Shaping a minibinder against a palmitoyl-protein hydrolase

A tryptophan set in a helix is the most distinctive residue of this site on a palmitoyl-protein hydrolase from Apocrita. Aliphatic and charged side chains surround it, and we follow a 68-residue minibinder that lies against them. All binding described here is a computed prediction, structures and outcomes alike, and none of it is measured by experiment.

Target sequence: MLPSAINISFSNVVKPTDGLAGHTATLFLFHGSGGNGEDFKQWLDILNKQELSFRHIKIVYPTAPIQPYTPNGRMPSNVWFDRKAIAISVPECKHSIDIICNKASELIHREVARGIPMNRIVIGGFSMGGCLAMQLAYRFKRSLAGCVAMSSFLNDESNVYKSLKSDNPDDLPELLQFHGVSDNIVPLEWGKRTFRTLKDCGVKGTFVKLDATDHELVQCELNYFKDWLLKVLPENYTKPPDQSGFSLVKRL

Starting binder: GDVKTARAFLREWRKGGPEDRELADFVRAFLEKQAAKLRELIRKGGAPESERQRLREIEDVLAEDDRQ

Predicted structure:
Amino acid sequence: MLPSAINISFSNVVKPTDGLAGHTATLFLFHGSGGNGEDFKQWLDILNKQELSFRHIKIVYPTAPIQPYTPNGRMPSNVWFDRKAIAISVPECKHSIDIICNKASELIHREVARGIPMNRIVIGGFSMGGCLAMQLAYRFKRSLAGCVAMSSFLNDESNVYKSLKSDNPDDLPELLQFHGVSDNIVPLEWGKRTFRTLKDCGVKGTFVKLDATDHELVQCELNYFKDWLLKVLPENYTKPPDQSGFSLVKRL
Amino acid sequence: GDVKTARAFLREWRKGGPEDRELADFVRAFLEKQAAKLRELIRKGGAPESERQRLREIEDVLAEDDRQ
């Protein structure tokens, strides 16, 4: 039984600057624990010195539901899922993760219904949001174009690894990971172990260490990400004609 | 973290031309919103020490910016 109170808010959307006709790719960016989509967008815009936008990419900044979060004494918080502790060695909360991954998959399916192919969708996130992105990309939606994880980790016994080993997968989403070398919330070693384990499971990607950086998002990381994103979601894609009629042409 | 970075942006952009000062105002507005959210959380009795420390850092940055 899925809790009816678990809902993702997605009102924070940046349209492609070429307009609706230019919308050929979509990026979802998931905030960290306790955050929200509006604040995440605003901070990235500050780092970018203007609204982060692209000619052809719609950007969606979803907001996590409010639910009890065990690491802070079960206080109601905007979190994607629960966990026993912020520690790589403890079991992940599979039920909690699966509930939110199913809800996030609905957002992705709406983009596909609007005519955006799965392989023109990138998902990413910061901290817990990066963990959500990796869970989605490698357990649920393996046809995504790419996955970006910023200051994130997967638990050592994550179901991501079990899933990848059992399916012998081809053509997994490309991974881009960033991690600050001075991160005292999510140690660099946790990010490095996550990256290495995913590579051993067949994921291709790049791990970028950020000097003099703690548990935070920084300008150079965003600049690298923008360049990477344009390679993974190039502008020279022609959107297939809409076959579904008017009732499916709705904005987020 | 992000508060330390915001302080650096304010220091730099307050000294610049009109576009830089507009960016500084945007950074300040972001910090003021964050501070307001943290004060409300604390008022409701639910803020961990890390959030209280974050608020103190933001208030220090805002006070420094006021002196600019």
């Amino acid at each position: 039984m899925l809790p009816s109170a678990i809902n993702i808010s997605f009102s924070n959307v940046v349209k492609p600057t070429d307009g609706l006709a230019g919308h050929t790719a979509t990026l979802f960016l998931f905030h960290g624990s306790g955050g929200n989509g509006e604040d995440f967008k605003q901070w990235l815009d500050i780092l970018n010195k203007q609204e982060l936008s692209f000619r052809h990419i719609k950007i969606v900044y979803p907001t996590a539901p409010i639910q009890p979060y065990t690491p802070n004494g079960r206080m109601p918080s905007n979190v994607w899922f629960d966990r026993k502790a912020i520690a790589i060695s403890v079991p992940e909360c599979k039920h909690s993760i699966d509930i939110i991954c199913n809800k996030a998959s609905e957002l992705i399916h709406r983009e596909v219904a609007r005519g955006i192919p799965m392989n023109r969708i990138v998902i990413g996130g910061f901290s817990m949001g990066g963990c959500l992105a990796m869970q989605l990309a490698y357990r649920f939606k393996r046809s995504l174009a790419g996955c970006v994880a910023m200051s994130s980790f997967l638990n050592d016994e994550s179901n991501v690894y079990k899933s990848l080993k059992s399916d012998n997968p081809d053509d997994l989403p490309e991974l881009l990971q960033f991690h600050g070398v001075s991160d005292n919330i999510v140690p660099l070693e946790w990010g490095k172990r996550t990256f290495r384990t995913l590579k051993d499971c067949g994921v291709k990607g790049t791990f970028v260490k950020l000097d003099a950086t703690d548990h935070e998002l920084v300008q150079c990381e965003l600049n690298y990400f923008k360049d990477w994103l344009l390679k993974v979601l190039p502008e020279n894609y022609t959107k297939p004609p809409d076959q579904s009629g008017f009732s499916l042409v709705k904005r987020l | 973290g992000d508060v330390k970075t915001a302080r650096a942006f304010l220091r730099e952009w307050r000294k610049g031309g009109p576009e830089d000062r507009e960016l500084a105002d945007f950074v300040r507005a972001f910090l003021e919103k964050q501070a307001a959210k943290l004060r409300e959380l604390i008022r409701k009795g639910g803020a961990p020490e890390s959030e209280r420390q974050r608020l103190r850092e933001i208030e220090d940055v805002l006070a420094e910016d006021d002196r600019q």

At the start, the binder's Asp2, Thr5, Ala6 and Phe30 gather around that tryptophan, target Trp43, while its Lys33, Gln34 and Lys37 face target Asp39. Each variant is built on the incumbent, the best design so far, and compared with it. Mutations always refer to the binder.

We begin with D2W, in the binder's N-terminal loop, where the aspartate rests against target Trp43. Predicted binding with D2W improves greatly, and this variant becomes the incumbent. The new tryptophan meets the same partner. An aromatic ring probably makes a better neighbor for the target's indole than a carboxylate, which is costly to shield from water.

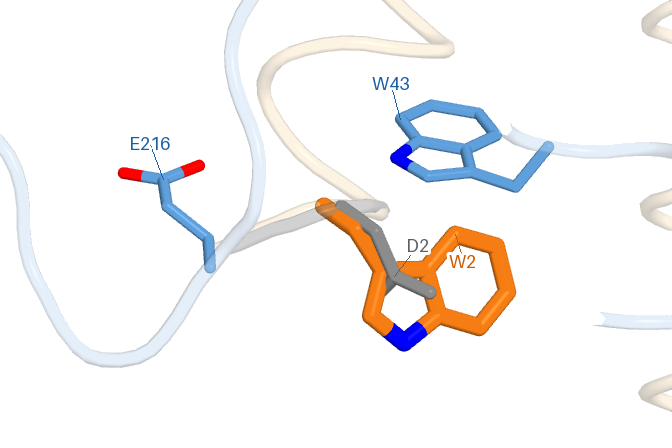
D2W beside target Trp43 and Glu216, with the old side chain in gray, the new one in orange and target residues in blue. In every panel, a dashed line is a polar contact in that particular model; the description keeps to bonds found in a majority of the models.

L23P changes a leucine in the second helix that leans on target Lys49. In this binder, L23P sharply reduces predicted binding and is set aside. The proline keeps no lasting contact with the target. Proline also lacks the backbone NH that a helix uses for hydrogen bonding, so a disturbed helix is a likely cause.

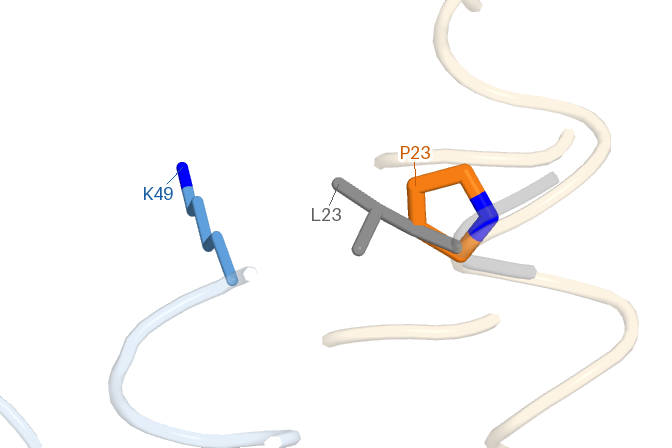
L23P, shown with target Lys49.

Farther along that helix, K37R alters a lysine that forms a salt bridge with target Asp39. The bottom line on K37R is that modelled binding is essentially unaffected, so Lys37 stays. The arginine only grazes Asp39, but keeping a positive charge nearby may be enough.

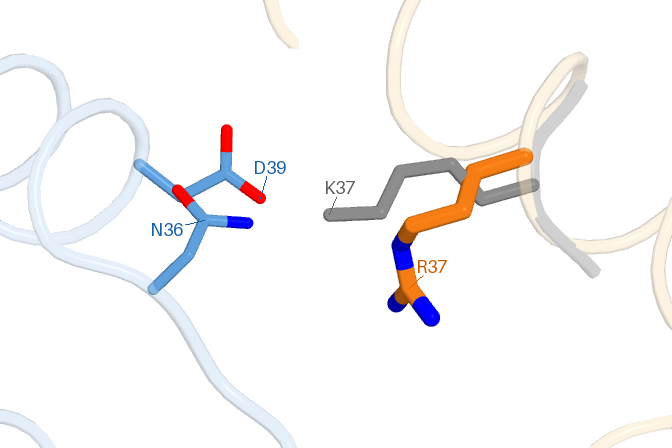
K37R, shown with target Asn36 and Asp39.

G1R adds a side chain to the N-terminal glycine, which makes a backbone hydrogen bond to target Asp214. The G1R variant is predicted to be a much weaker binder than the incumbent, and Gly1 is kept. The arginine lies against target Glu216, and the bond to Asp214 is gone. Even among acidic residues, a close backbone approach seems to matter more here than an added positive charge.

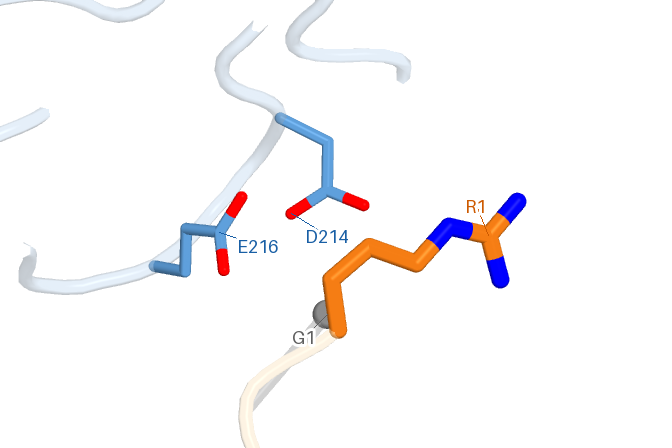
G1R, shown with target Asp214 and Glu216.

In the first helix, F9L replaces a phenylalanine that presses on target Ile46, Leu47 and Gln219. Should F9L be adopted, the target is expected to be held more tightly, so the mutation joins D2W in the incumbent. Leucine only brushes those residues and target Trp43, and binder Val27 loses its contact with Ile46. These lighter contacts do not explain the gain, though a smaller hydrophobic side chain may let the surrounding interface settle better.

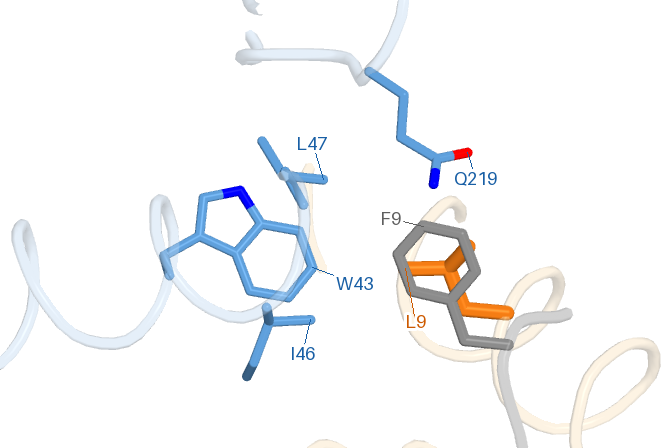
F9L, shown with target Trp43, Ile46, Leu47 and Gln219.

The next variant combines T5H, W13V and P48L. In the incumbent's first helix, Thr5 touches target Trp43 and hydrogen-bonds to Glu216, and Trp13 covers target Ile46 and Lys49. Binder Pro48, in a loop, meets target Met75. When these mutations are introduced, the modelled complex is far weaker, and none is kept. His5 retains the threonine's partners and adds target Val218, but Val13 and Leu48 fall out of contact. New interactions elsewhere, including a salt bridge from binder Glu12 to target Lys49, do not compensate. Lost packing is a plausible cause, although we cannot blame any single mutation.

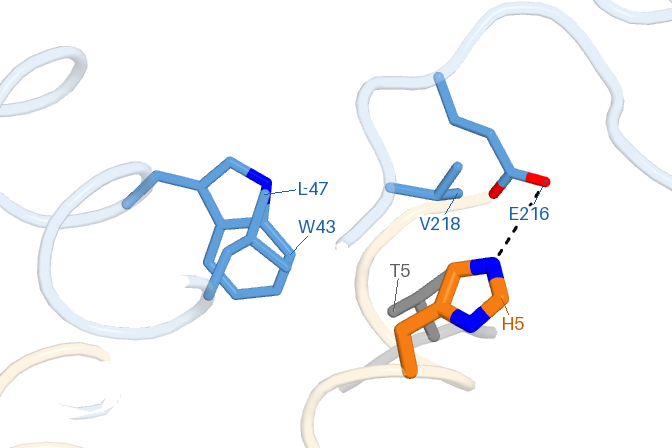
T5H, shown with target Trp43, Leu47, Glu216 and Val218.

T5Y, W13S and G46Y change the same first-helix positions, facing target Trp43, Glu216, Ile46 and Lys49, along with a loop glycine that skims target Met75. Computed binding with this trio worsens greatly, and the incumbent stands. The binder shifts on the target. Its Tyr5 lies on target Trp43 and Leu47 without the hydrogen bond to Glu216, its Ser13 has no stable partner, and its Tyr46 rests on target Met75. Both triple variants remove Trp13, which suggests that the large ring matters, but neither isolates it.

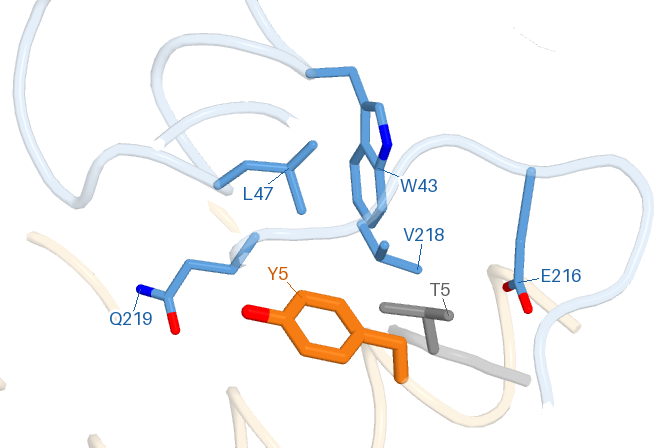
T5Y, shown with target Trp43, Leu47, Glu216, Val218 and Gln219.

Now consider L9V, F30Y and Q34H together. Binder Leu9 lightly touches the hydrophobic patch around target Trp43. In the second helix, Phe30 sits against target Asp39, Gln42, Trp43 and Ile46, and Gln34 hydrogen-bonds to target Asp39. In this binder, the combination severely reduces predicted binding and is dropped. No reliable placement on the target emerges, so there are no contacts from which to assign a cause.

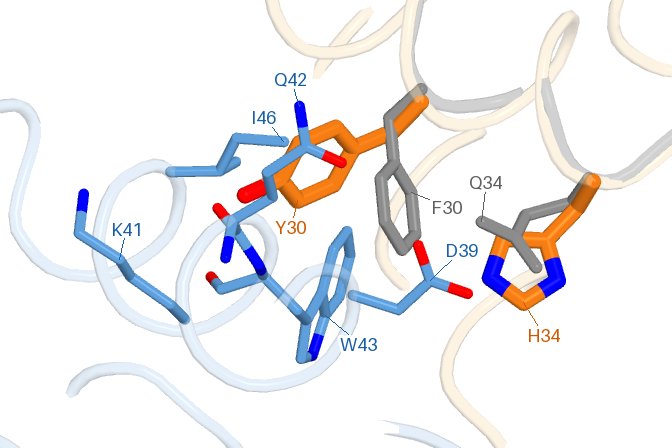
F30Y and Q34H laid onto the earlier design's pose, with target Asp39, Lys41, Gln42, Trp43 and Ile46.

Q34R alone replaces the glutamine that hydrogen-bonds to target Asp39. For Q34R the bottom line is much poorer predicted binding, so Gln34 remains. The arginine forms no salt bridge with Asp39 and makes only a glancing contact with target Gly34. Glutamine's length and hydrogen-bonding geometry apparently count for more than a complementary charge.

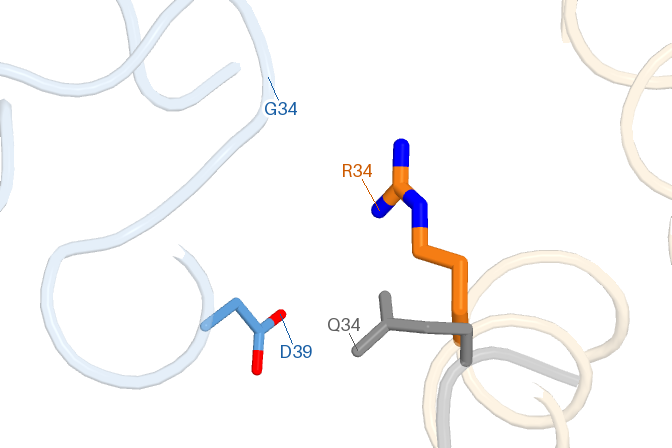
Q34R, shown with target Gly34 and Asp39.

L9H puts an imidazole where the first helix's leucine brushes target Trp43, Ile46, Leu47 and Gln219. The L9H variant is computed to bind far more weakly than the incumbent and is not retained. Its position on the target is too uncertain to read contacts from. A polar ring may be poorly tolerated beside this largely nonpolar patch.

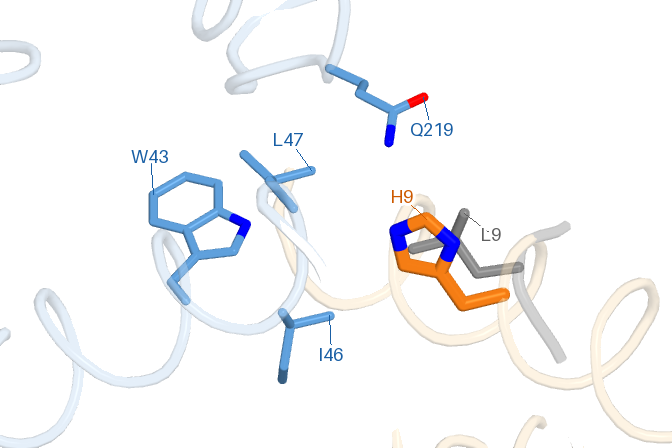
L9H, shown with target Trp43, Ile46, Leu47 and Gln219.

L9A exchanges the same leucine, with its light contacts on that patch, for alanine. Should L9A be adopted, the expected hold on the target is weaker, so Leu9 stays. Alanine makes no consistent contact. Taken with phenylalanine and histidine, it suggests a preference for a medium-sized nonpolar side chain that reaches the target without crowding it.

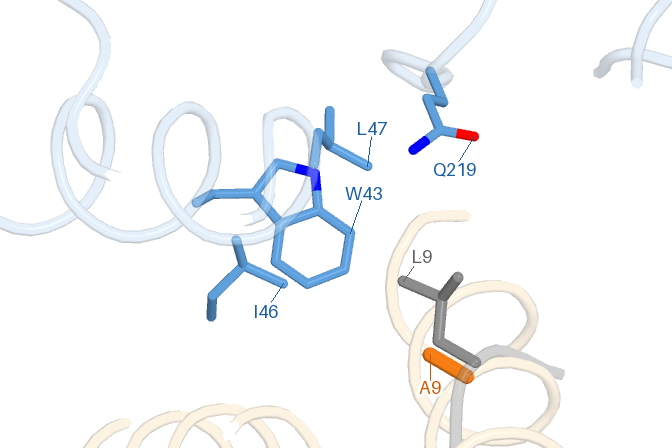
L9A, shown with target Trp43, Ile46, Leu47 and Gln219.

F30L applies the phenylalanine-to-leucine exchange in the second helix, where the ring contacts target Asp39, Gln42, Trp43 and Ile46. When F30L is introduced, the predicted complex is much weaker, and Phe30 is kept. Leucine loses Asp39 while holding the other partners. Some packing appears elsewhere, but binder Gly1, Thr5 and Lys33 lose contacts with target Asp214, Trp43 and Gln42, respectively. The full ring probably helps seat the whole binder, and we see that one exchange can have opposite effects at different positions.

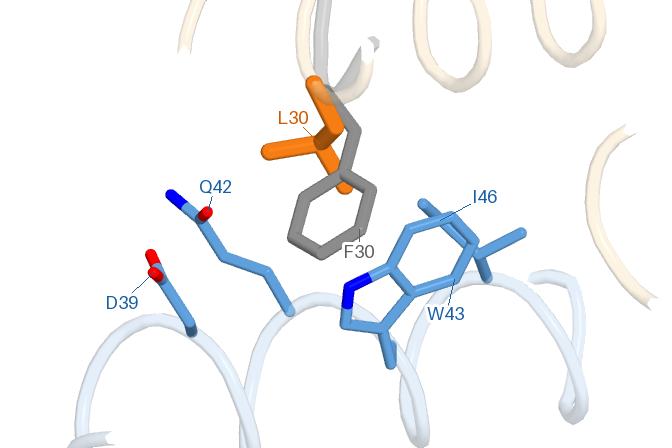
F30L, shown with target Asp39, Gln42, Trp43 and Ile46.

F30T replaces the same ring, lying across the target helix, with a small polar side chain. Modelled binding with F30T worsens sharply, leaving the incumbent in place. Threonine reaches only target Trp43. Binder Gly1 and Thr5 lose the same contacts as before, and binder Lys33 loses its salt bridge to target Asp39. Again, a smaller residue seems unable to support the neighboring interactions.

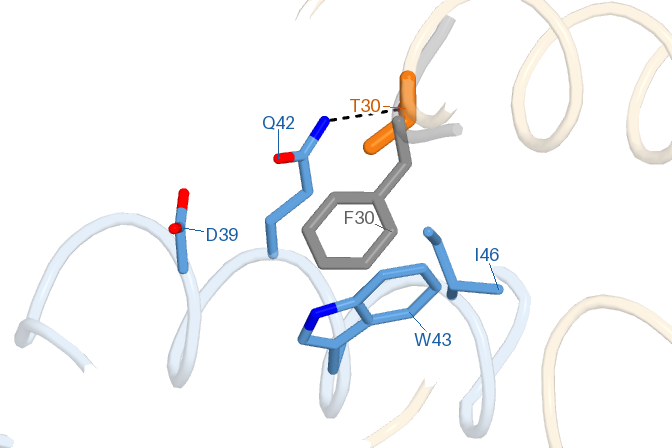
F30T, shown with target Asp39, Gln42, Trp43 and Ile46.

Another variant brings together W2Y, F26K and L41R. Binder Trp2 rests on target Trp43, while in the second helix Phe26 just reaches target Ile46 and Leu41 has no regular partner. In this binder, the set boosts predicted binding, and all three mutations enter the incumbent. Tyr2 stays on Trp43, Lys26 lies against Ile46, and Arg41 hydrogen-bonds to the backbone of target Pro76. Binder Gly1 trades target Asp214 for a backbone-to-backbone bond with His215, binder Lys4 engages target Ala212 and Glu216, and binder Lys33 gives up its salt bridge to target Glu38. The added backbone hydrogen bonds may explain the gain, but the credit belongs to the group.

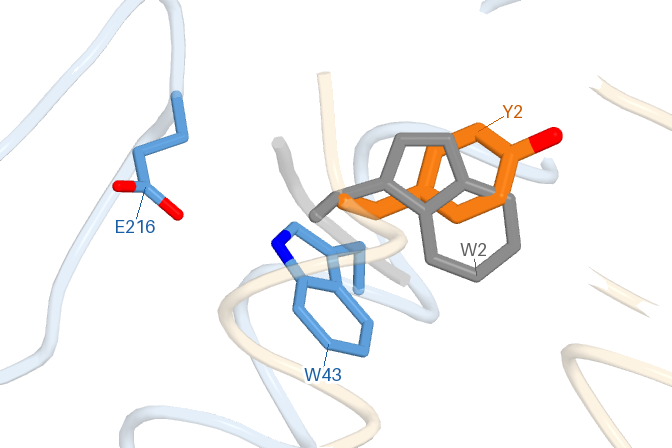
W2Y, shown with target Trp43 and Glu216.

K4S changes that first-helix lysine, which hydrogen-bonds to the backbone of target Ala212 and lies along Glu216 in a salt bridge. The bottom line on K4S is about the same predicted binding, so Lys4 stays. Serine hydrogen-bonds to target Asp214 instead. One polar contact may substitute for the others, or the lysine's contacts may contribute little.

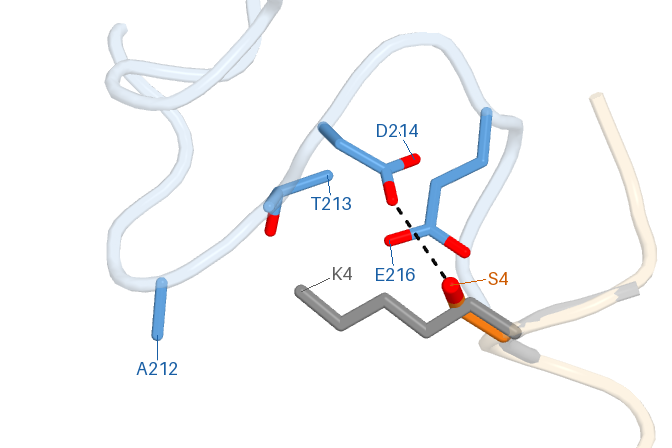
K4S, shown with target Ala212, Thr213, Asp214 and Glu216.

L23S returns to the second-helix leucine that rests against target Lys49. The L23S variant is predicted to bind about as well as the incumbent, which is retained. Serine scarcely reaches Lys49, while binder Asp20 gains a salt bridge to it and may compensate. Since leucine appears dispensable, the earlier proline result more likely reflects damage to the helix than lost packing.

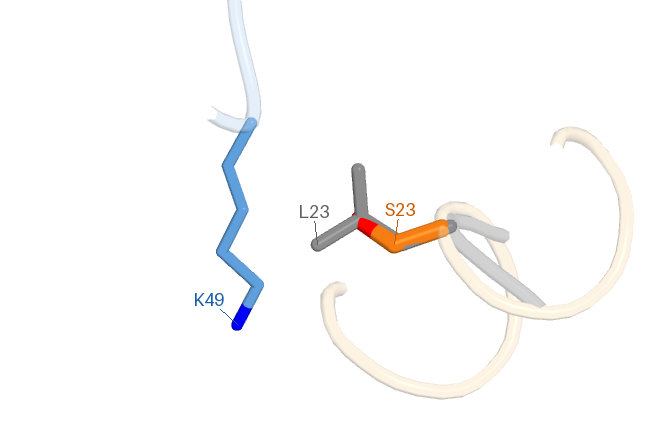
L23S, shown with target Lys49.

The best design overall is the incumbent formed by W2Y, F26K and L41R. Relative to the start it carries D2Y, F9L, F26K and L41R, and it is predicted to bind far better, with a confidently modelled interface.

Final binder: GYVKTARALLREWRKGGPEDRELADKVRAFLEKQAAKLRERIRKGGAPESERQRLREIEDVLAEDDRQ

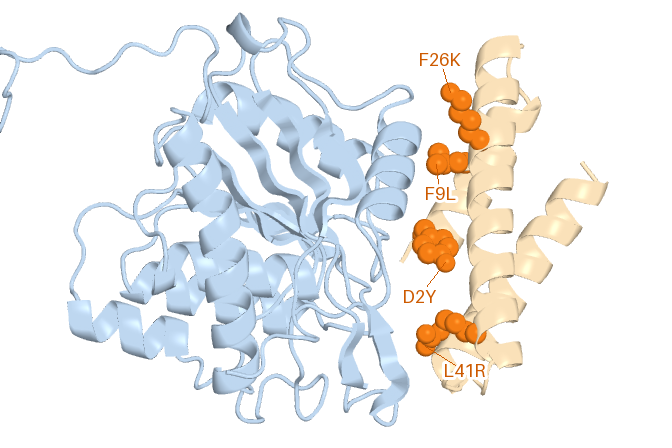
The whole final complex, with the target in pale blue, the binder in pale orange and side chains that differ from the start as orange spheres.

What does this target want from a binder? The predictions favor nonpolar cover for target Trp43 and Ile46, with an aromatic ring at binder position 2, phenylalanine at 30 and a medium-sized leucine at 9. Around this core they favor glycine at 1 for a backbone bond to the target loop, and glutamine at 34 for a hydrogen bond to target Asp39, with positive side chains nearby. The binder's Thr5, Trp13, Lys26, Arg41 and Pro48 also belong to the favored interface, though they are tested only in combinations.

There is room for serine at binder position 4 or 23 and for arginine at 37. The predictions argue against shrinking Phe30, putting histidine or alanine at 9, placing arginine at 1 or 34 merely because an acidic residue is close, and interrupting the second helix with proline.